The most distinctive residue of this site was an arginine in a loop, a positive charge at the edge of a largely hydrophobic helical surface. The target was a STAS domain-containing protein from Bacillaceae, and the binder an 89-residue minibinder. All structures and binding effects described here were computed, and none was measured.

Target sequence: ARRWNHLVNGSFDQLMTDFTEQFQKLMIARLSSQQELISELSCPVILIADTIGTLPLIGSIDTRRTRVILESVPENCVAKRITNLVIDLSGVPIVDTMVAQQLYMLSKTLFLLGIKTVFSGIRPDVAQTSIQLGLDFSEYQTYGSLEQALASMGVTCVIEEAKA

Starting binder: SPEMRRIVKPLIPRLASTVEKVMYDVAEVNADGGDDDETKRRKKSLRDIGEALILALNAAKRLLGPEDTELKRILDSLIEIAEGLIAAL

In silico complex, binder last:
């Protein structure tokens, strides 16, 4: 009787262990999906002026983040009726050849949707890498700062002092 | 959403015209039959345009609601053509 009860309890413990493992896998998958949604929302297209927007990219750009950008930014730009987008890289410390190629793909995709893109905060070595890869980057303009890029589109901040 | 339909609808003729242009360019480069560096670079450029087209078409499709079945069918057809053009290269 004790040996039989031990075998029965052992099978129940194994079922509970298997259930716990499956439940943990489901929770991990749910958290990963929630993190993917948060990452997608962290690549916001910001409307600066009528039909003019900016995409501020801050921090490291990896394969997962690049995929989110390529899939979500064009949709968001069209929905906001953006016709001119500044892609600002001043917050991106390193842009390798893969990232440069993906930014080129984004710009091409936006162009097909009627959206002109310019870049700001791009280091000269990134621009040279794009040329060396045979990417036709000459159709896109680059600027040292977001302010300069916006000025090229006719967006300037004019502060007038009130006179007494 | 009627607002999104209004935004997307004018994009479709523009995208379709580009798909048609790429279709002629793919046919031309394949008819030449070369495999030199210039031909390889032309094929890579066409693949890149094809990929950008698929991304743009999907972006337009994602803005449409479940009621926009006819517009989604047109976009799906254009995506299928663009995918076939890439495969032909």
């Amino acid at each position: 009787a004790r040996r039989w009860n031990h075998l029965v309890n052992g099978s129940f413990d194994q079922l509970m262990t298997d259930f716990t493992e499956q439940f943990q896998k489901l929770m991990i998958a749910r958290l990963s999906s929630q993190q993917e949604l948060i990452s997608e929302l962290s690549c916001p297209v910001i409307l600066i002026a009528d039909t003019i927007g900016t995409l501020p990219l801050i921090g490291s750009i990896d394969t997962r983040r690049t995929r989110v950008i390529l899939e979500s930014v064009p949709e968001n730009c069209v929905a906001k009726r953006i016709t001119n987008l500044v892609i600002d890289l001043s917050g991106v410390p390193i842009v390798d050849t893969m990232v440069a190629q993906q930014l080129y793909m984004l710009s091409k995709t936006l162009f097909l949707l009627g959206i002109k893109t310019v870049f700001s905060g791009i280091r000269p070595d990134v621009a040279q890498t794009s040329i060396q890869l045979g990417l036709d980057f000459s159709e896109y303009q680059t600027y040292g700062s977001l302010e300069q890029a916006l000025a090229s589109m006719g967006v300037t901040c004019v502060i007038e002092e009130a006179k007494a | 959403s009627p607002e999104m339909r209004r935004i997307v609808k004018p994009l479709i003729p523009r995208l379709a015209s580009t798909v048609e242009k790429v279709m002629y360019d793919v046919a031309e480069v394949n008819a030449d039959g070369g495999d030199d560096d210039e031909t390889k670079r032309r094929k890579k450029s066409l693949r890149d345009i094809g990929e950008a087209l698929i991304l743009a078409l999907n972006a337009a499709k994602r803005l449409l609601g479940p009621e926009d079945t006819e517009l989604k069918r047109i976009l799906d057809s254009l995506i299928e053509i663009a995918e076939g053009l890439i495969a032909a290269l």

The binder's first helix ran from the target's Arg81, that loop arginine, past Val78 to Leu112. Its second helix crossed the target's Met105, Thr109 and Leu113 and reached Pro74 and Glu75. Each variant was made from, and compared with, the best design so far, the incumbent.

## Positions 7 and 48

Arginine in place of the binder's Ile7, with asparagine in place of Asp48, left predicted affinity about the same. Ile7 had lain against the target's Val78 and Arg81. In a shifted pose, Arg7 kept only Arg81, putting like charges close together, while Asn48 only grazed the target's Met105, on which the aspartate had rested. The starting design remained the incumbent.

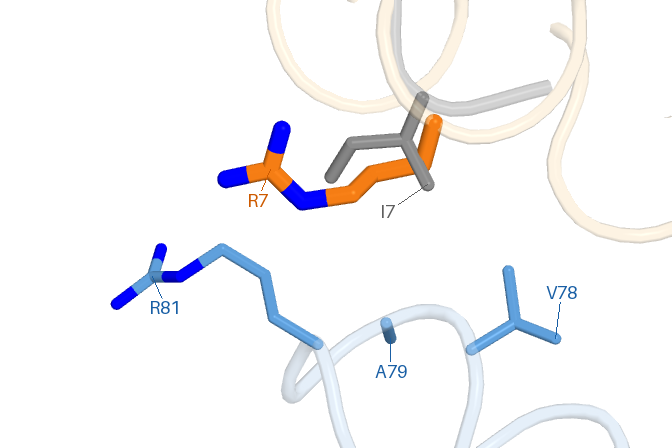
Arginine in place of Ile7 near Val78, Ala79 and Arg81, with the old side chain gray, the new one orange and target residues blue. The close-ups each come from a single predicted structure, whose polar contacts are dashed; the text goes by what most predictions agree on, which may be fewer bonds.

## Positions 59 and 63

Serine in place of Ala59 and phenylalanine in place of Leu63 were together strongly disfavored by the calculation. The alanine had sat against the target's Pro74 and Glu75, and the leucine against Glu75, Val78 and Ala79. No reliable pose emerged. Either the added hydroxyl or the rigid ring could have disturbed this patch, and both were dropped.

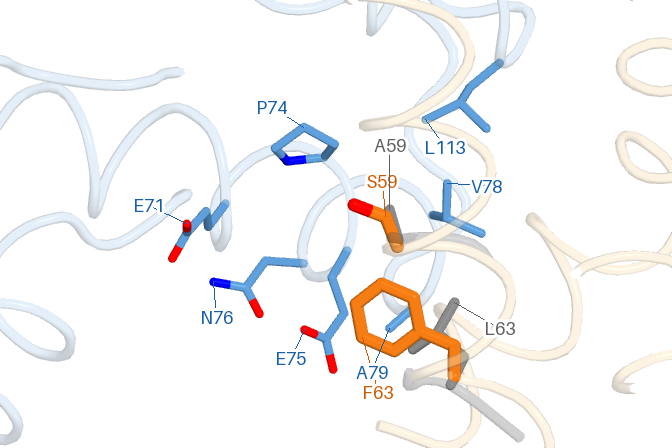
Serine in place of Ala59 and phenylalanine in place of Leu63, laid onto the earlier pose near the target's Pro74, Glu75, Val78 and Ala79.

## Position 14

With leucine in place of Arg14, computed binding went down. The arginine had hydrogen-bonded to the target backbone at Phe111 and Leu112, near the end of a helix, where carbonyl oxygens are often free to accept such bonds. A leucine side chain has no donor to offer. It found no lasting contact and the pose moved, so Arg14 stayed.

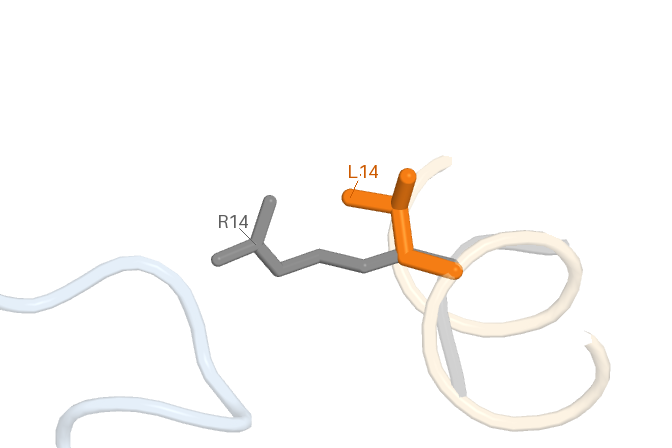
Leucine in place of Arg14, with the old binder laid onto the new pose and no target residue close enough to draw.

## Positions 7 and 62

Predicted affinity decreased sharply with tyrosine in place of Ile7 and histidine in place of Arg62. Arg62 had made a salt bridge with the target's Glu75 and a hydrogen bond to the backbone of Glu71. Histidine, shorter and mostly uncharged, would struggle to do the same, while tyrosine brought a broad ring to the target's Val78 and Arg81. The binder could not be placed with confidence, and this discarded pair did not reveal which mutation was responsible.

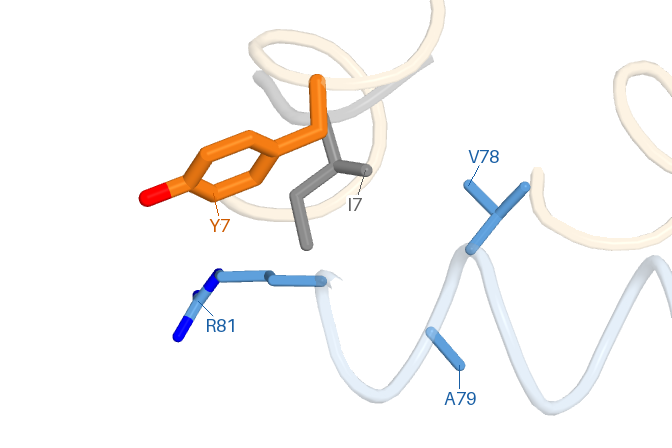
Tyrosine in place of Ile7 beside the target's Val78, Ala79 and Arg81.

## Positions 6 and 59

A variant with lysine in place of Arg6 and leucine in place of Ala59 was computed to be highly unfavorable, and it had no dependable pose. Lysine preserved the positive charge that Arg6 had held near the target's Arg81. Leucine was the more drastic mutation, adding bulk where a methyl group had met the target's Pro74 and Glu75. Neither was kept.

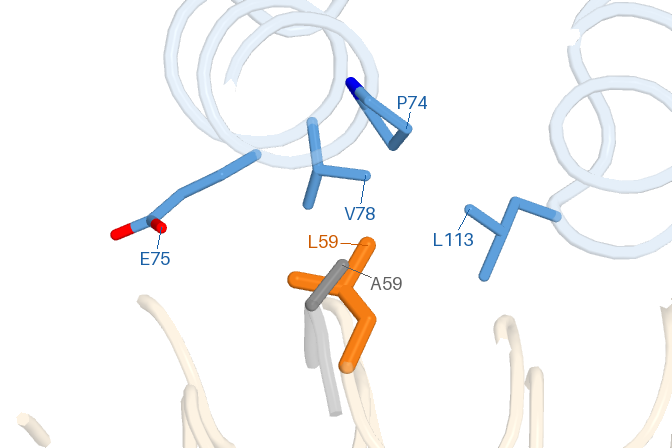
Leucine in place of Ala59 near the target's Pro74, Glu75, Val78 and Leu113.

## Valine at 52

Valine in place of Ala52 sent computed binding far down. The alanine had fitted against the target's Lys108 and Thr109, and with valine the pose became uncertain. Valine branches right beside the backbone, so it probably needed more room than these closely apposed helices allowed. It also suits a helix less well than alanine does.

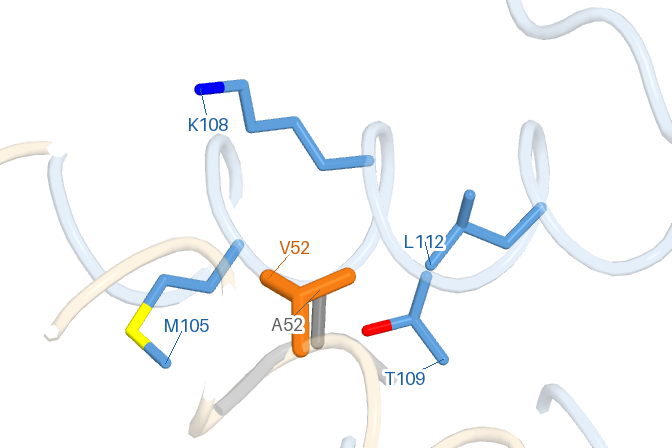
Valine in place of Ala52 among the target's Met105, Lys108, Thr109 and Leu112.

## Glutamate at 52

The calculation strongly disfavored glutamate in place of Ala52. A salt bridge with the target's Lys108 was conceivable, but no trustworthy pose was found. Since a hydrophobic and an acidic replacement had fared alike, size was the simplest shared explanation, and the incumbent kept its alanine.

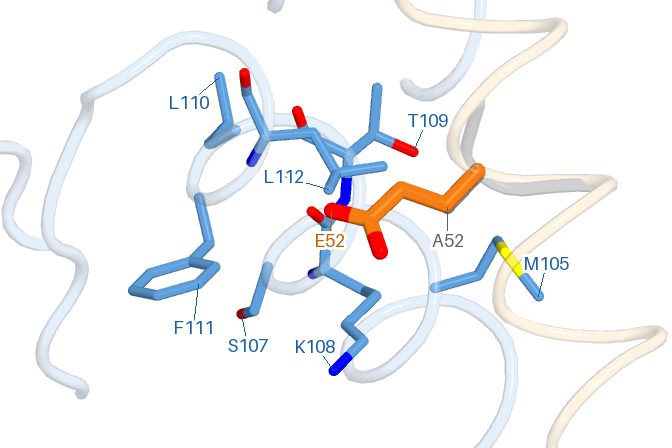
Glutamate in place of Ala52, laid onto the earlier pose near the target's Met105, Lys108, Thr109 and Leu112.

## Position 56

Isoleucine in place of Ala56 brought a large decrease in predicted affinity. One helical turn beyond position 52, this alanine had touched the target's Leu113. Isoleucine would ordinarily be a good partner for leucine, yet the variant had no well-defined pose, which suggested too little space for it. Ala56 was retained.

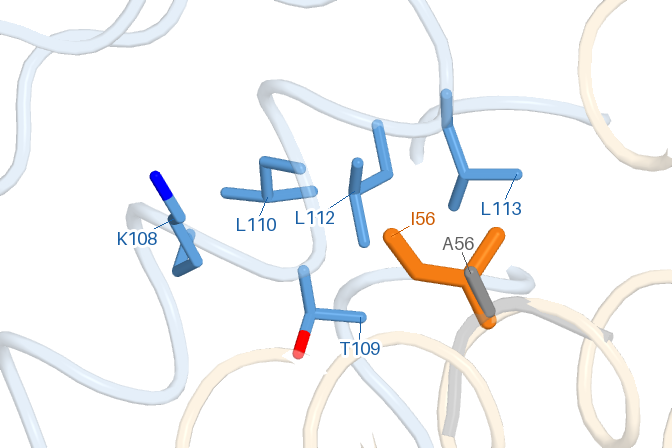
Isoleucine in place of Ala56, laid onto the earlier pose near the target's Thr109, Leu112 and Leu113.

## Leucine at 59

On its own, leucine in place of Ala59 was computed to be very unfavorable. Again the binder could not be reliably positioned, so this mutation was enough to account for the earlier result with Lys6. The target's Pro74 and Glu75 apparently lay too close to admit a leucine.

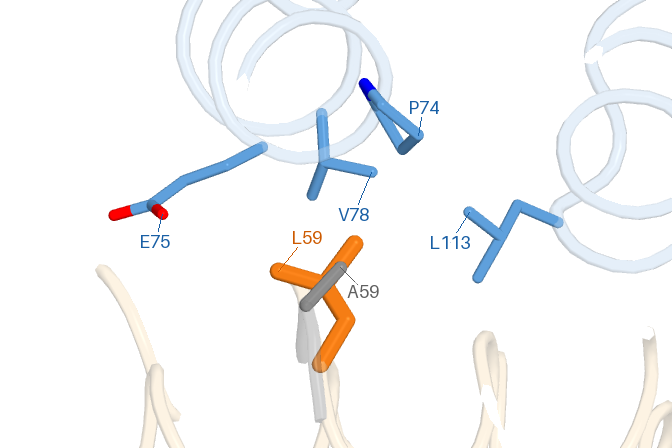
Leucine in place of Ala59, shown with the target's Pro74, Glu75, Val78 and Leu113.

## Phenylalanine at 59

Computed binding went down steeply with phenylalanine in place of Ala59. Aromatic rings can stack well on proline, but no convincing pose brought this one onto the target's Pro74. Every replacement tried here was larger than alanine, consistent with a tight fit, although serine had never been tested alone. The starting design was still the incumbent.

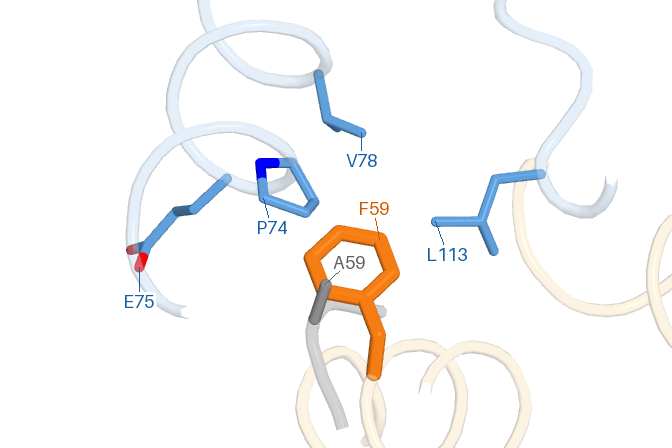
Phenylalanine in place of Ala59 near the target's Pro74, Glu75, Val78 and Leu113.

## Position 7

Aspartate in place of Ile7 was heavily disfavored by the calculation and set aside. Its charge complemented the target's Arg81, but the pose could no longer be trusted. Isoleucine and arginine both offer nonpolar carbon to lay against a surface, whereas aspartate has little and would probably have held its carboxylate near the target's hydrophobic Val78.

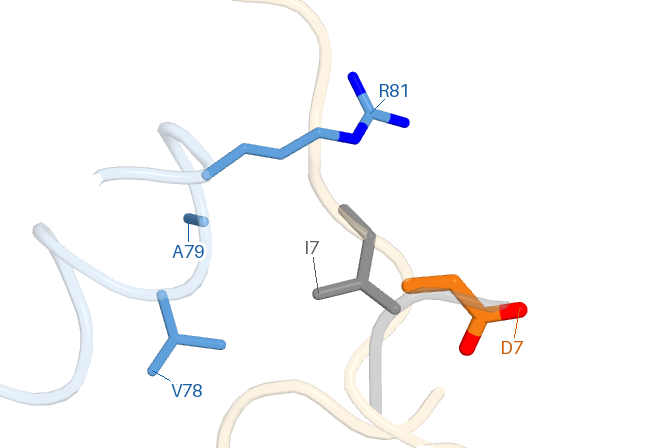
Aspartate in place of Ile7, laid onto the earlier pose beside the target's Val78, Ala79 and Arg81.

## Positions 7 and 55

With arginine in place of Ile7 and tyrosine in place of Leu55, predicted affinity increased. The pose adjusted, and Tyr55 kept the leucine's contacts with the target's Met105 and Thr109 while also reaching Leu70. Arg7 lay along the target's Val78, Ala79 and Arg81, despite the like charge. The ring's extra reach was a plausible source of the gain, but neither mutation had been tested alone. Both passed into the new incumbent.

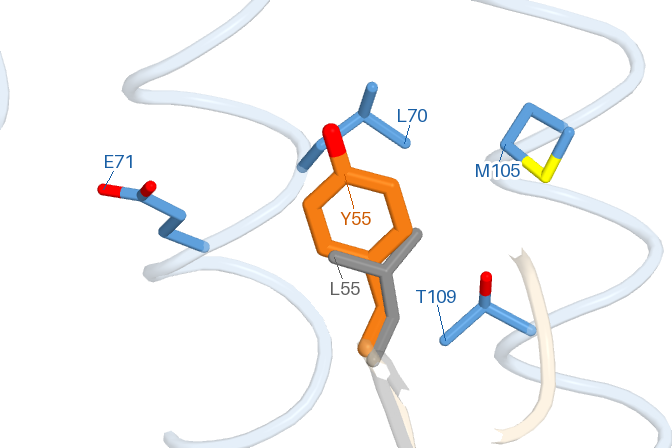
Tyrosine in place of Leu55 with the target's Leu70, Glu71, Met105 and Thr109.

## Positions 49 and 55

Methionine in place of Ile49, combined with threonine in place of Tyr55, made computed binding go down a long way. Ile49 had only brushed the target's Leu112, and Met49 settled against both it and Lys108. Thr55, however, kept Thr109 but lost Leu70 and Met105, and as the pose shifted the binder's Glu51 also left Met105. The lost packing probably outweighed anything methionine added, and the incumbent stood.

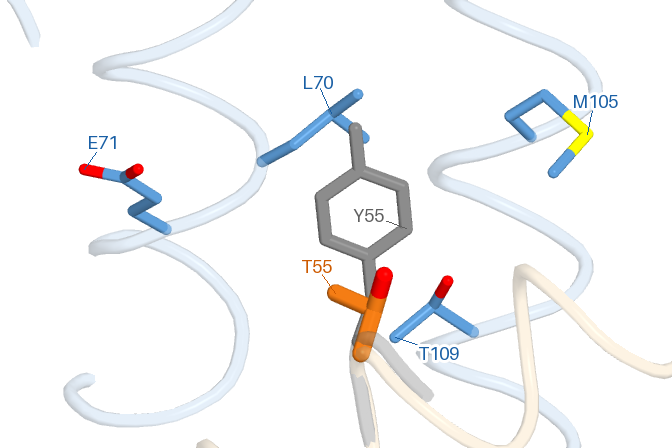
Threonine in place of Tyr55 near the target's Leu70, Glu71, Met105 and Thr109.

## Positions 11 and 14

Valine in place of Leu11 and lysine in place of Arg14 decreased predicted affinity greatly. In an altered pose, the shorter Val11 still met the target's Leu113 but no longer Val78. Lys14 made no persistent contact, giving up the backbone hydrogen bonds at the target's Phe111 and Leu112 and the packing on Leu112. Positive charge alone seemed unable to replace arginine's forked guanidinium group, though valine may have shared the cost. Neither was carried forward.

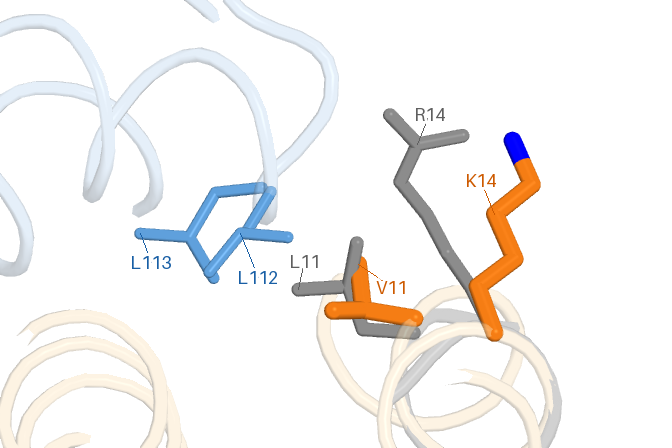
Valine in place of Leu11 and lysine in place of Arg14, with the old binder laid onto the new pose, near the target's Leu112 and Leu113.

## Position 60

Leucine in place of Ala60 was favored by the calculation. Unlike the alanines at 52, 56 and 59, this one had made no consistent contact with the target. With a shift in pose, the leucine reached the target's Val78 and Leu113, apparently filling spare room beside these hydrophobic side chains. This variant became the incumbent.

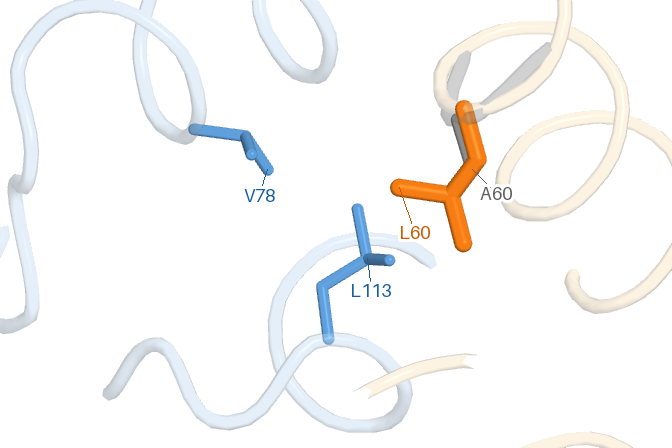
Leucine in place of Ala60 beside the target's Val78 and Leu113.

## Position 3

Aspartate in place of Glu3 left computed binding essentially unchanged. Both acids formed a salt bridge with the target's Arg81, whose flexible side chain presumably accommodated the difference in length. The incumbent kept Glu3.

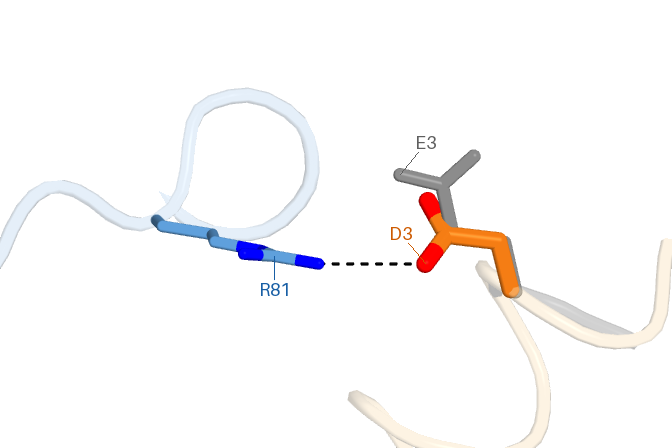
Aspartate in place of Glu3 beside the target's Arg81.

## What the target wanted

The best design carried Arg7, Tyr55 and Leu60. It was favored over the start by the calculation, and its interface was predicted with confidence. In it, Arg7 also hydrogen-bonded to the target backbone at Ala79.

Final binder: SPEMRRRVKPLIPRLASTVEKVMYDVAEVNADGGDDDETKRRKKSLRDIGEALIYALNALKRLLGPEDTELKRILDSLIEIAEGLIAAL

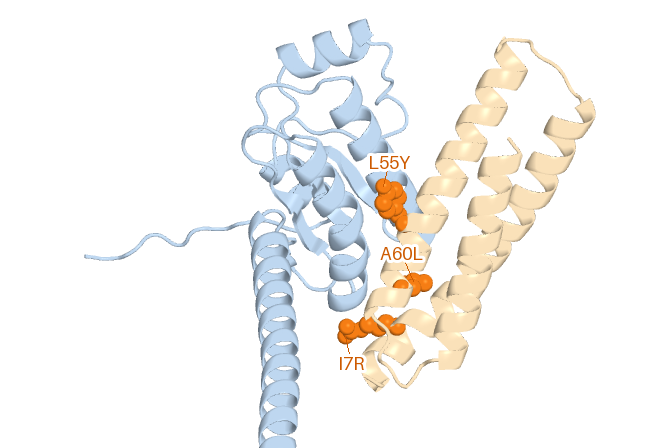
The final complex, with the target pale blue, the binder pale orange and side chains that differ from the start as orange spheres.

The predictions favored a closely fitted second helix, with alanine at binder positions 52, 56 and 59. Larger side chains suited places with apparent room: leucine at 60, against the target's Val78 and Leu113, and tyrosine at 55, across Leu70, Met105 and Thr109, the latter gained together with Arg7. Binder leucines at 11, 15, 53 and 63 completed the hydrophobic face, though none was tested alone.

Around that face, the predictions favored arginine at 14 for the target backbone at Phe111 and Leu112, and accepted either acid at 3 opposite Arg81. Arg62 paired with the target's Glu75, with less direct evidence of its worth. Position 7 accepted isoleucine or arginine. The changes to avoid, by these calculations, were aspartate at 7, loss of Arg14, probably shorter side chains at 11 and 55, and above all added bulk where an alanine already touched the target.